# Designing a nanobody against a STAS domain-containing protein

The target is a STAS domain-containing protein from a Chloroflexota bacterium.

Target sequence: MDIEVTERKGKVPVTVIHVKGNVDASTYEAFQAAGENAFNSGSRYVLLDLAEVVYISSAGFRAISQIFKLLRGQLSPAMASRMSQGLRDGSFKAPNLKLLGPNNRMLEALKLAGFDTFLEIYTDIDAAVKSFEQITD

Starting nanobody, numbered sequentially along the chain: QVKLEESGGGLVQAGGSLRLSCAASGSIAGLGFIGWFRQAPGKEREFVADIFWRGDIAYYADSVKGRFTIYRDNYKNTVYLQMNSLKPEDTAVYYCNAFEPNRLAEYWGQGTQVTVSS

The two are predicted to dock like this:
Amino acid sequence: MDIEVTERKGKVPVTVIHVKGNVDASTYEAFQAAGENAFNSGSRYVLLDLAEVVYISSAGFRAISQIFKLLRGQLSPAMASRMSQGLRDGSFKAPNLKLLGPNNRMLEALKLAGFDTFLEIYTDIDAAVKSFEQITD
Amino acid sequence: QVKLEESGGGLVQAGGSLRLSCAASGSIAGLGFIGWFRQAPGKEREFVADIFWRGDIAYYADSVKGRFTIYRDNYKNTVYLQMNSLKPEDTAVYYCNAFEPNRLAEYWGQGTQVTVSS
Repeated sequence: MDIEVTERKGKVPVTVIHVKGNVDASTYEAFQAAGENAFNSGSRYVLLDLAEVVYISSAGFRAISQIFKLLRGQLSPAMASRMSQGLRDGSFKAPNLKLLGPNNRMLEALKLAGFDTFLEIYTDIDAAVKSFEQITD
Repeated sequence: QVKLEESGGGLVQAGGSLRLSCAASGSIAGLGFIGWFRQAPGKEREFVADIFWRGDIAYYADSVKGRFTIYRDNYKNTVYLQMNSLKPEDTAVYYCNAFEPNRLAEYWGQGTQVTVSS
């Protein structure tokens, strides 16, 4: 598994984490660490590029959730509360973490696990980058 | 809340078999994955296997692949771990674990001891 991190400028600066290969029980820690490193480096808006991911296991899905949990922790208590309520009732999707380019098998797995209920999933990197907007309290 | 209750642990000779059960109850409609982790004394908890709550796709740790099989009974809301060709290194407390992605929630059972004697 290979990870490459790039920066794109849309309405806000977006950190793009490009993942190549398999995300499984042997590789998920490196994948999760890339998200953590982006956060620790000050990234607010993260796009996970899954277009070159061949296979993702339950460990990889759990890592996506941990990255989301970390990025959500940047929000004010009031915004975090509104987001958590909106995620539970389906009225909001995550404004700070989005997915790009899962293959058809991976997209089906994401839907079965319920990730599509709270994460936006894009097929075009330019559209994905432009979709991030400044988070306001 | 989700409640997980394990059963089926015990003492078995190397080469033998055991089947673990995990019954899930409560607000289970939103679960994504359910499965098993294990922890040997003095070691970190490690993934064993899990399965989609609503599908048949399963994932296995390399150390158990080909020997262990996870499957689900939808009528009983129960997941089973069939453990064949057991080895002394499989000795651990086995924990049922469930993950609910849209609530960012993990649920754990109390654990069941599996002891494999040589």

All structures and binding effects described here are computed predictions, and none has been measured.

## 1. Mutant Y59E

Q: The starting nanobody is our first reference. What does Y59E do in its CDR2?

A: Predicted binding is essentially unchanged, so the reference stays. Tyr59 rests against the target's Tyr55, Ser57 and Ser58. Glutamate keeps the Ser57 contact and hydrogen-bonds to the Ser58 backbone, which may compensate for the lost packing.

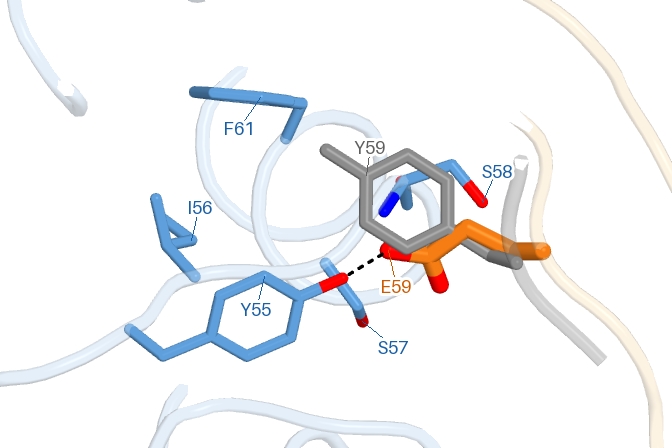
Y59E near target Tyr55, Ser57 and Ser58, with the old side chain gray, the new one orange and target residues blue. In every panel, a dashed line is a polar contact in that particular model; the text follows the consensus of the predictions, so the two can differ.

## 2. Mutant D50E

Q: What happens when D50E lengthens an acidic side chain in CDR2?

A: Predicted binding is reduced. Aspartate and glutamate both hydrogen-bond to target Ser58 and form a salt bridge with Arg62, so the contacts do not explain the difference. Asp50 stays.

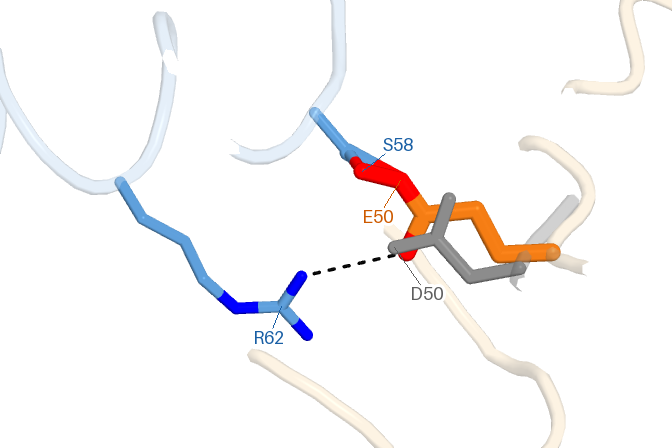
D50E beside target Ser58 and Arg62.

## 3. Mutant P101A

Q: How does P101A, which removes a rigid ring from CDR3, fare?

A: It improves predicted binding and becomes the reference. Like proline, alanine sits against target Phe115 and Phe118. The binder's Phe99 now reaches Phe115 too, while its Leu104 leaves target Ser65. A less constrained loop may settle better on this hydrophobic patch.

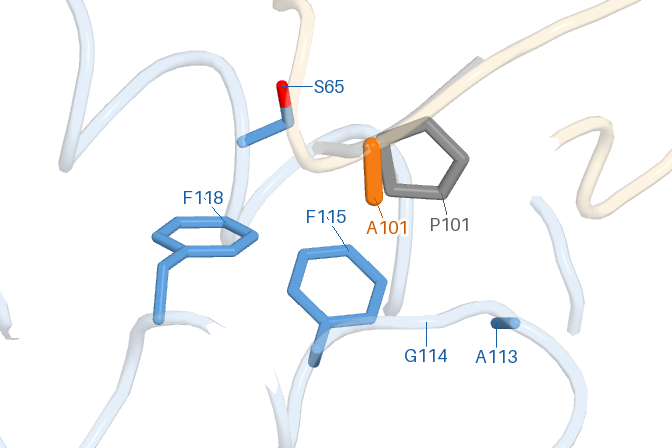
P101A with target Ser65, Phe115 and Phe118.

## 4. Mutant A101F

Q: And with A101F, an aromatic ring at the same position?

A: Predicted binding is reduced, so Ala101 remains. Phenylalanine adds contacts with target Phe61, Ser65 and Ala113, but the binder's Phe33 loses Ala113 and its Phe99 loses Phe115. The ring probably gains its contacts by crowding its neighbors.

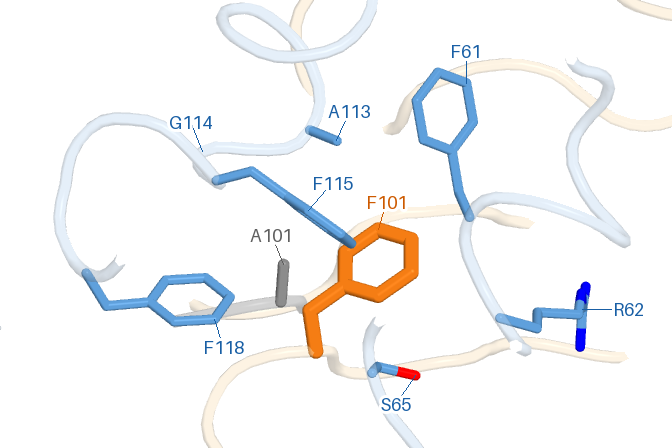
A101F among target Phe61, Ser65, Ala113, Phe115 and Phe118.

## 5. Mutant F52I/Y59I/F99D

Q: What follows when F52I/Y59I/F99D replaces aromatic residues in CDR2 and CDR3?

A: Predicted binding is sharply reduced, and the reference stands. There, Phe52 covers target Ala109, Leu112 and Ala113; Tyr59 covers Tyr55, Ser57 and Ser58; and Phe99 covers Arg62, Ser65 and Phe115. The mutant cannot be placed reliably on the target. It may give up too much packing, though no single replacement can be blamed.

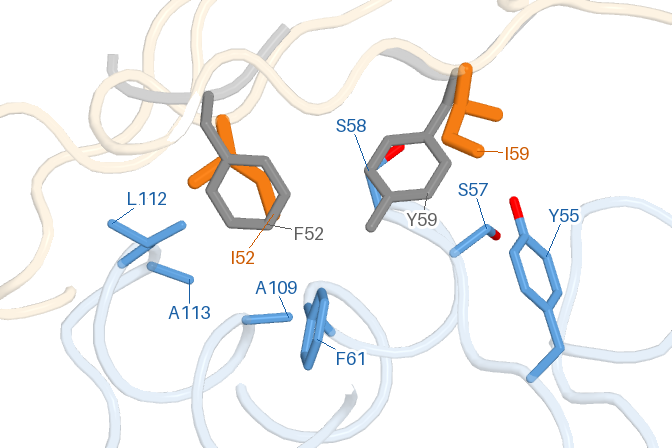
Y59I and F52I laid onto the reference's pose, near target Tyr55, Ser58, Ala109 and Leu112.

## 6. Mutant G32S/F52I

Q: What if F52I is paired with G32S in CDR1?

A: Predicted binding is improved, and both replacements carry forward. Gly32 only grazes the target, whereas serine packs against Ala113 and hydrogen-bonds to its backbone. Ile52 keeps the hydrophobic contacts with target Ala109 and Leu112. Elsewhere, the binder's Ile57 gains Ala109, Leu104 regains Ser65 and Phe99 loses Phe115. The new hydrogen bond may help, but neither replacement is tested alone.

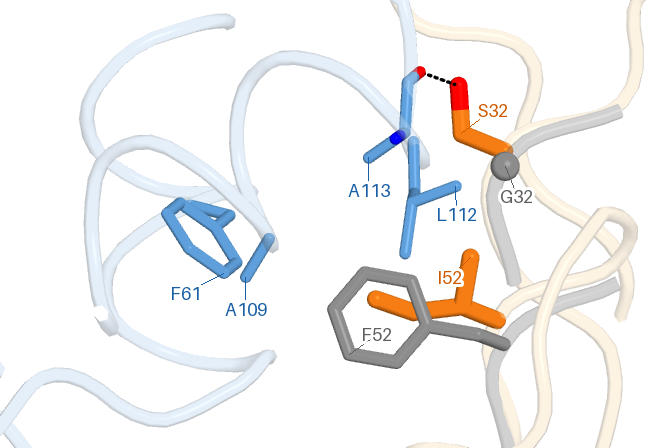
G32S/F52I beside target Ala109, Leu112 and Ala113.

## 7. Mutant Y59A

Q: How does Y59A, which trims CDR2's tyrosine to a methyl group, compare?

A: The result is a large reduction in predicted binding, and Tyr59 stays. Packing on target Tyr55, Ser57 and Ser58 dwindles to a faint touch on Tyr55. Unlike glutamate, alanine offers no side-chain hydrogen bond in return, which may explain their different outcomes.

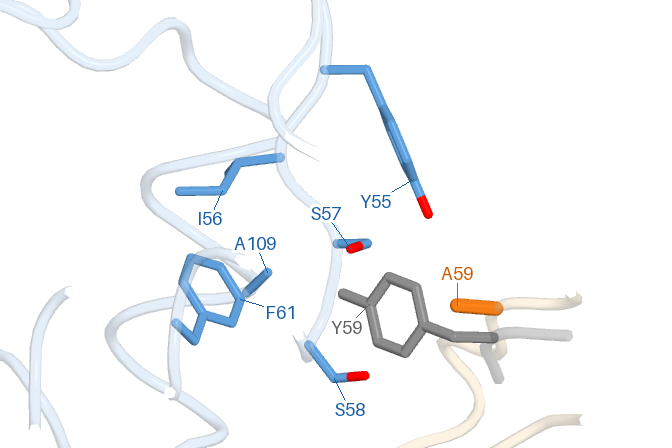
Y59A near target Tyr55, Ser57 and Ser58.

## 8. Mutant D50F

Q: What does D50F do by exchanging a charge for a ring?

A: It reduces predicted binding and is dropped. Phenylalanine leans on target Ser58 but can neither hydrogen-bond to it nor form a salt bridge with Arg62. Since glutamate also falls short, the site seems to favor both aspartate's charge and its short reach.

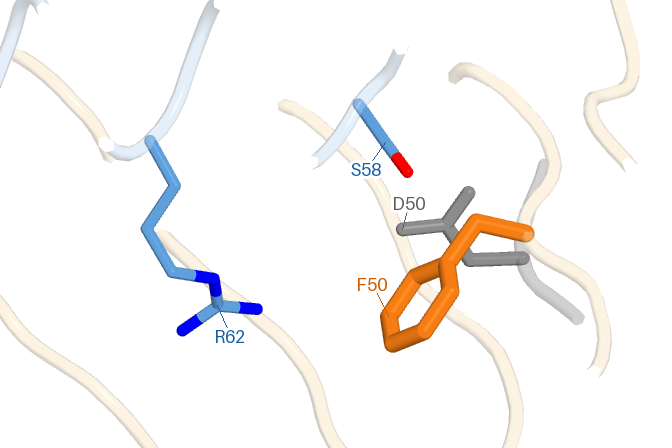
D50F facing target Ser58 and Arg62.

## 9. Mutant I52T/A101L/L104I

Q: What comes of I52T/A101L/L104I, spanning CDR2 and CDR3?

A: Predicted binding is reduced, leaving the reference in place. The more polar Thr52 keeps target Leu112 but loses Ala109, while the binder's Ile57 picks up Glu108 and Leu112. Leu101 adds target Phe61, Ala113 and a backbone hydrogen bond to Ser65. Ile104 lets go of target Arg72. Bulk at 101 may again be a problem, but the effects cannot be separated.

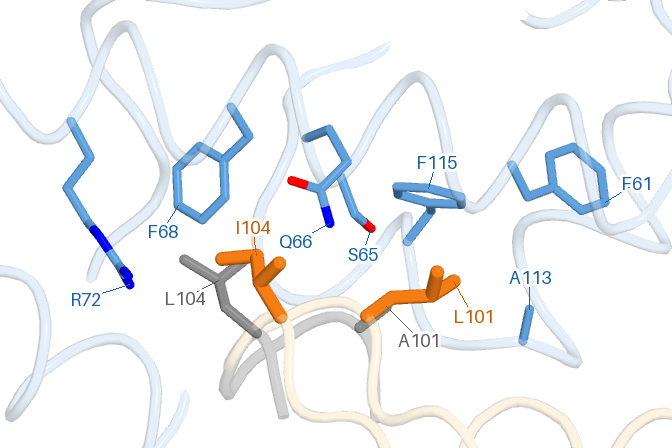
A101L and L104I with target Phe61, Ser65, Phe68, Arg72 and Phe115.

## 10. Mutant R54N/N97Y/F99Q

Q: How about R54N/N97Y/F99Q, which rearranges polar groups in CDR2 and CDR3?

A: Predicted binding is about the same, and the reference is kept. Asn54 loses arginine's hydrogen bond to the target's Leu112 backbone. Tyr97 packs on target Arg62 where asparagine hydrogen-bonds, and the binder's Glu106 loses its salt bridge to that arginine. Gln99 trades phenylalanine's packing for a hydrogen bond to target Ser65. Gains and losses may cancel.

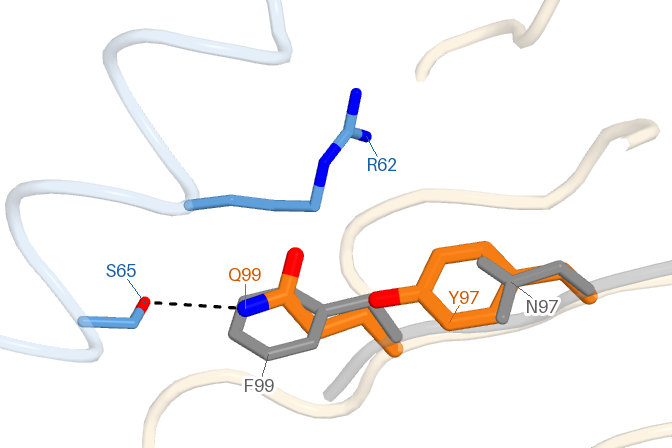
N97Y and F99Q beside target Arg62 and Ser65.

## 11. Mutant D50Y/R54Y

Q: What happens when D50Y/R54Y puts tyrosines into CDR2?

A: Predicted binding is greatly reduced, and neither replacement is kept. No dependable binding arrangement emerges. The mutant removes Asp50, which engages target Ser58 and Arg62, and Arg54, which bonds to the Leu112 backbone. The earlier replacements at 50 make that position a suspect, although Tyr54 may contribute.

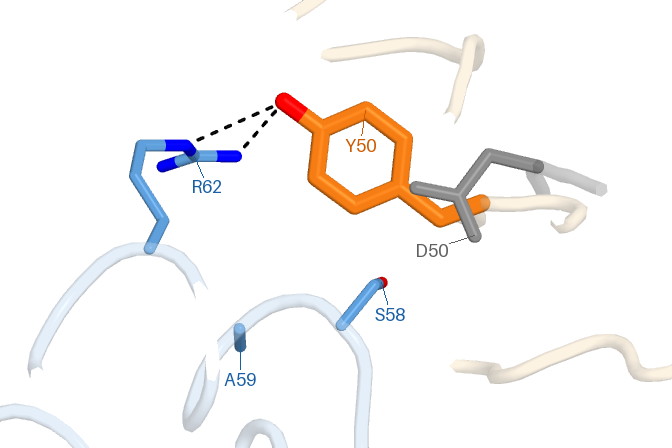
D50Y near target Ser58, Ala59 and Arg62.

## 12. Mutant E100Q/R103L/L104V

Q: What is the effect of E100Q/R103L/L104V, all within CDR3?

A: Predicted binding is improved, making this mutant the reference. Neither residue at 100 holds a steady target contact. Arg103 lies near the target's positively charged Arg88, whereas neutral leucine merely brushes Arg72 and Arg88. Val104 keeps target Ser65, Phe68 and Lys69 but loses Arg72, and the binder's Ala101 gains a backbone hydrogen bond to Ser65. Relief of charge repulsion is a plausible reason, though it is not isolated.

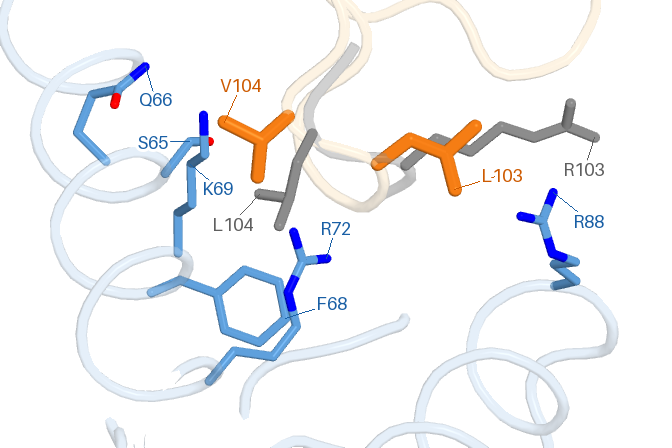
R103L and L104V with target Phe68, Lys69, Arg72 and Arg88.

## 13. Mutant A101Q

Q: How does a long polar side chain, A101Q, fare in CDR3?

A: With it, predicted binding is reduced, so alanine stays. Glutamine keeps alanine's contacts and hydrogen-bonds to the backbone of target Ala113 and Gly114. The binder's Ile57 gains Leu112, but Ser32 loses its hydrogen bond to Ala113 and Val104 loses Phe68. As with phenylalanine, a larger residue seems to disrupt neighboring contacts.

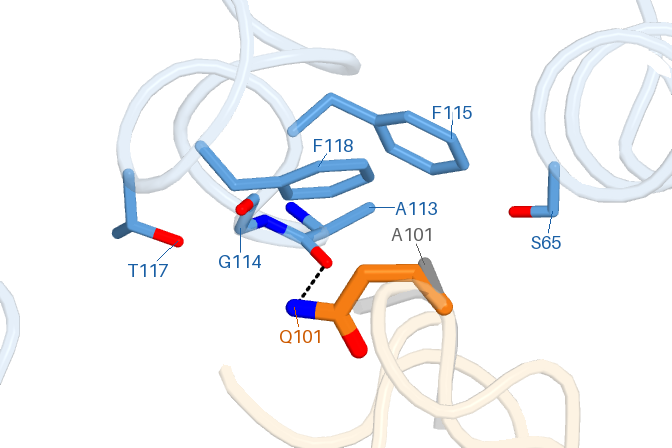
A101Q among target Ala113, Gly114, Phe115 and Phe118.

## 14. Mutant Y59L

Q: What does Y59L, an aliphatic replacement in CDR2, bring?

A: It brings reduced predicted binding, and Tyr59 is retained. Leucine holds target Ser57 but misses Tyr55 and Ser58, and the binder's Ile52 loses a contact with Ala113. Leucine apparently supplies neither tyrosine's broad face nor glutamate's hydrogen bond.

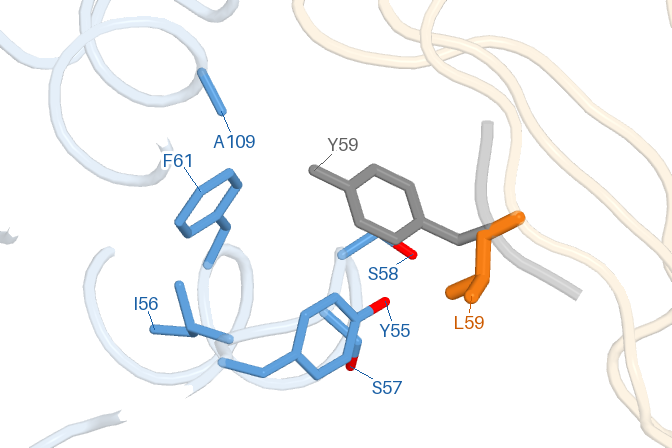
Y59L near target Tyr55, Ser57 and Ser58.

## 15. Mutant G55L/F99L

Q: What happens with G55L/F99L, placing leucines in CDR2 and CDR3?

A: Predicted binding is reduced, and the reference holds. Leu55 packs on target Leu112, which glycine scarcely reaches, but the binder's Ile57 loses Ala109. Leu99 keeps target Arg62 and loses Ser65, as Val104 also loses Ser65. The lost packing may outweigh the gain, with either replacement possibly responsible.

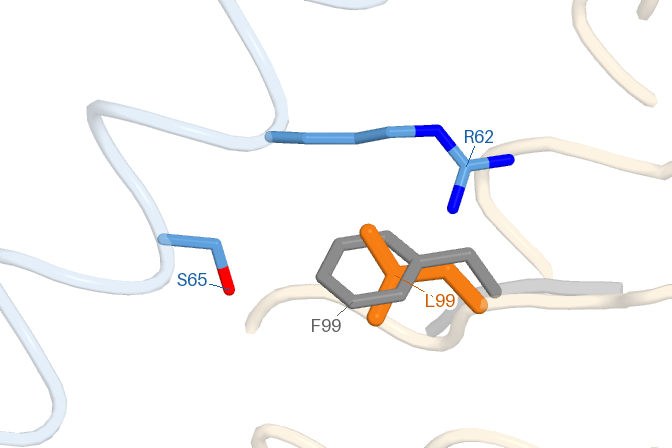
F99L beside target Arg62 and Ser65.

## What this target wants from a binder

The best design is mutant 12, carrying G32S/F52I/E100Q/P101A/R103L/L104V. Its modelled interface is confident, and its predicted binding is greatly improved over the start.

Final sequence: QVKLEESGGGLVQAGGSLRLSCAASGSIAGLSFIGWFRQAPGKEREFVADIIWRGDIAYYADSVKGRFTIYRDNYKNTVYLQMNSLKPEDTAVYYCNAFQANLVAEYWGQGTQVTVSS

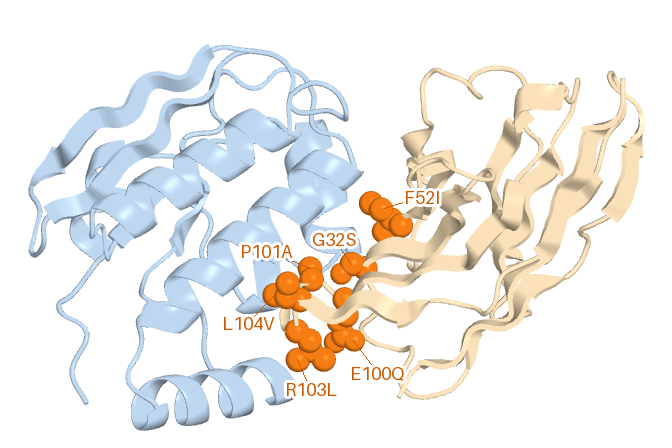
The final complex, with the target pale blue, the binder pale orange and side chains that differ from the start as orange spheres.

The predictions favor a short acidic residue, Asp50, facing target Ser58 and Arg62, with the binder's Asn97 and Glu106 also engaging that arginine. At binder position 59 they favor tyrosine, although hydrogen-bonding glutamate does about as well in the starting design.

Hydrophobic side chains supply much of the rest. The binder's Phe33 covers target Phe61, Ile52 and Ile57 meet the patch around Ala109, Phe99 lies on Arg62 and Ser65, and Val104 reaches Phe68 and Lys69. Against target Phe115 and Phe118, small Ala101 does best. A hydrogen-bonding Ser32 and a neutral residue at 103 also look favorable, though each is tested only in combination.

The predictions argue against lengthening or neutralizing the binder's Asp50, putting alanine or leucine at 59, and enlarging Ala101, where extra contacts can come at the expense of neighboring ones.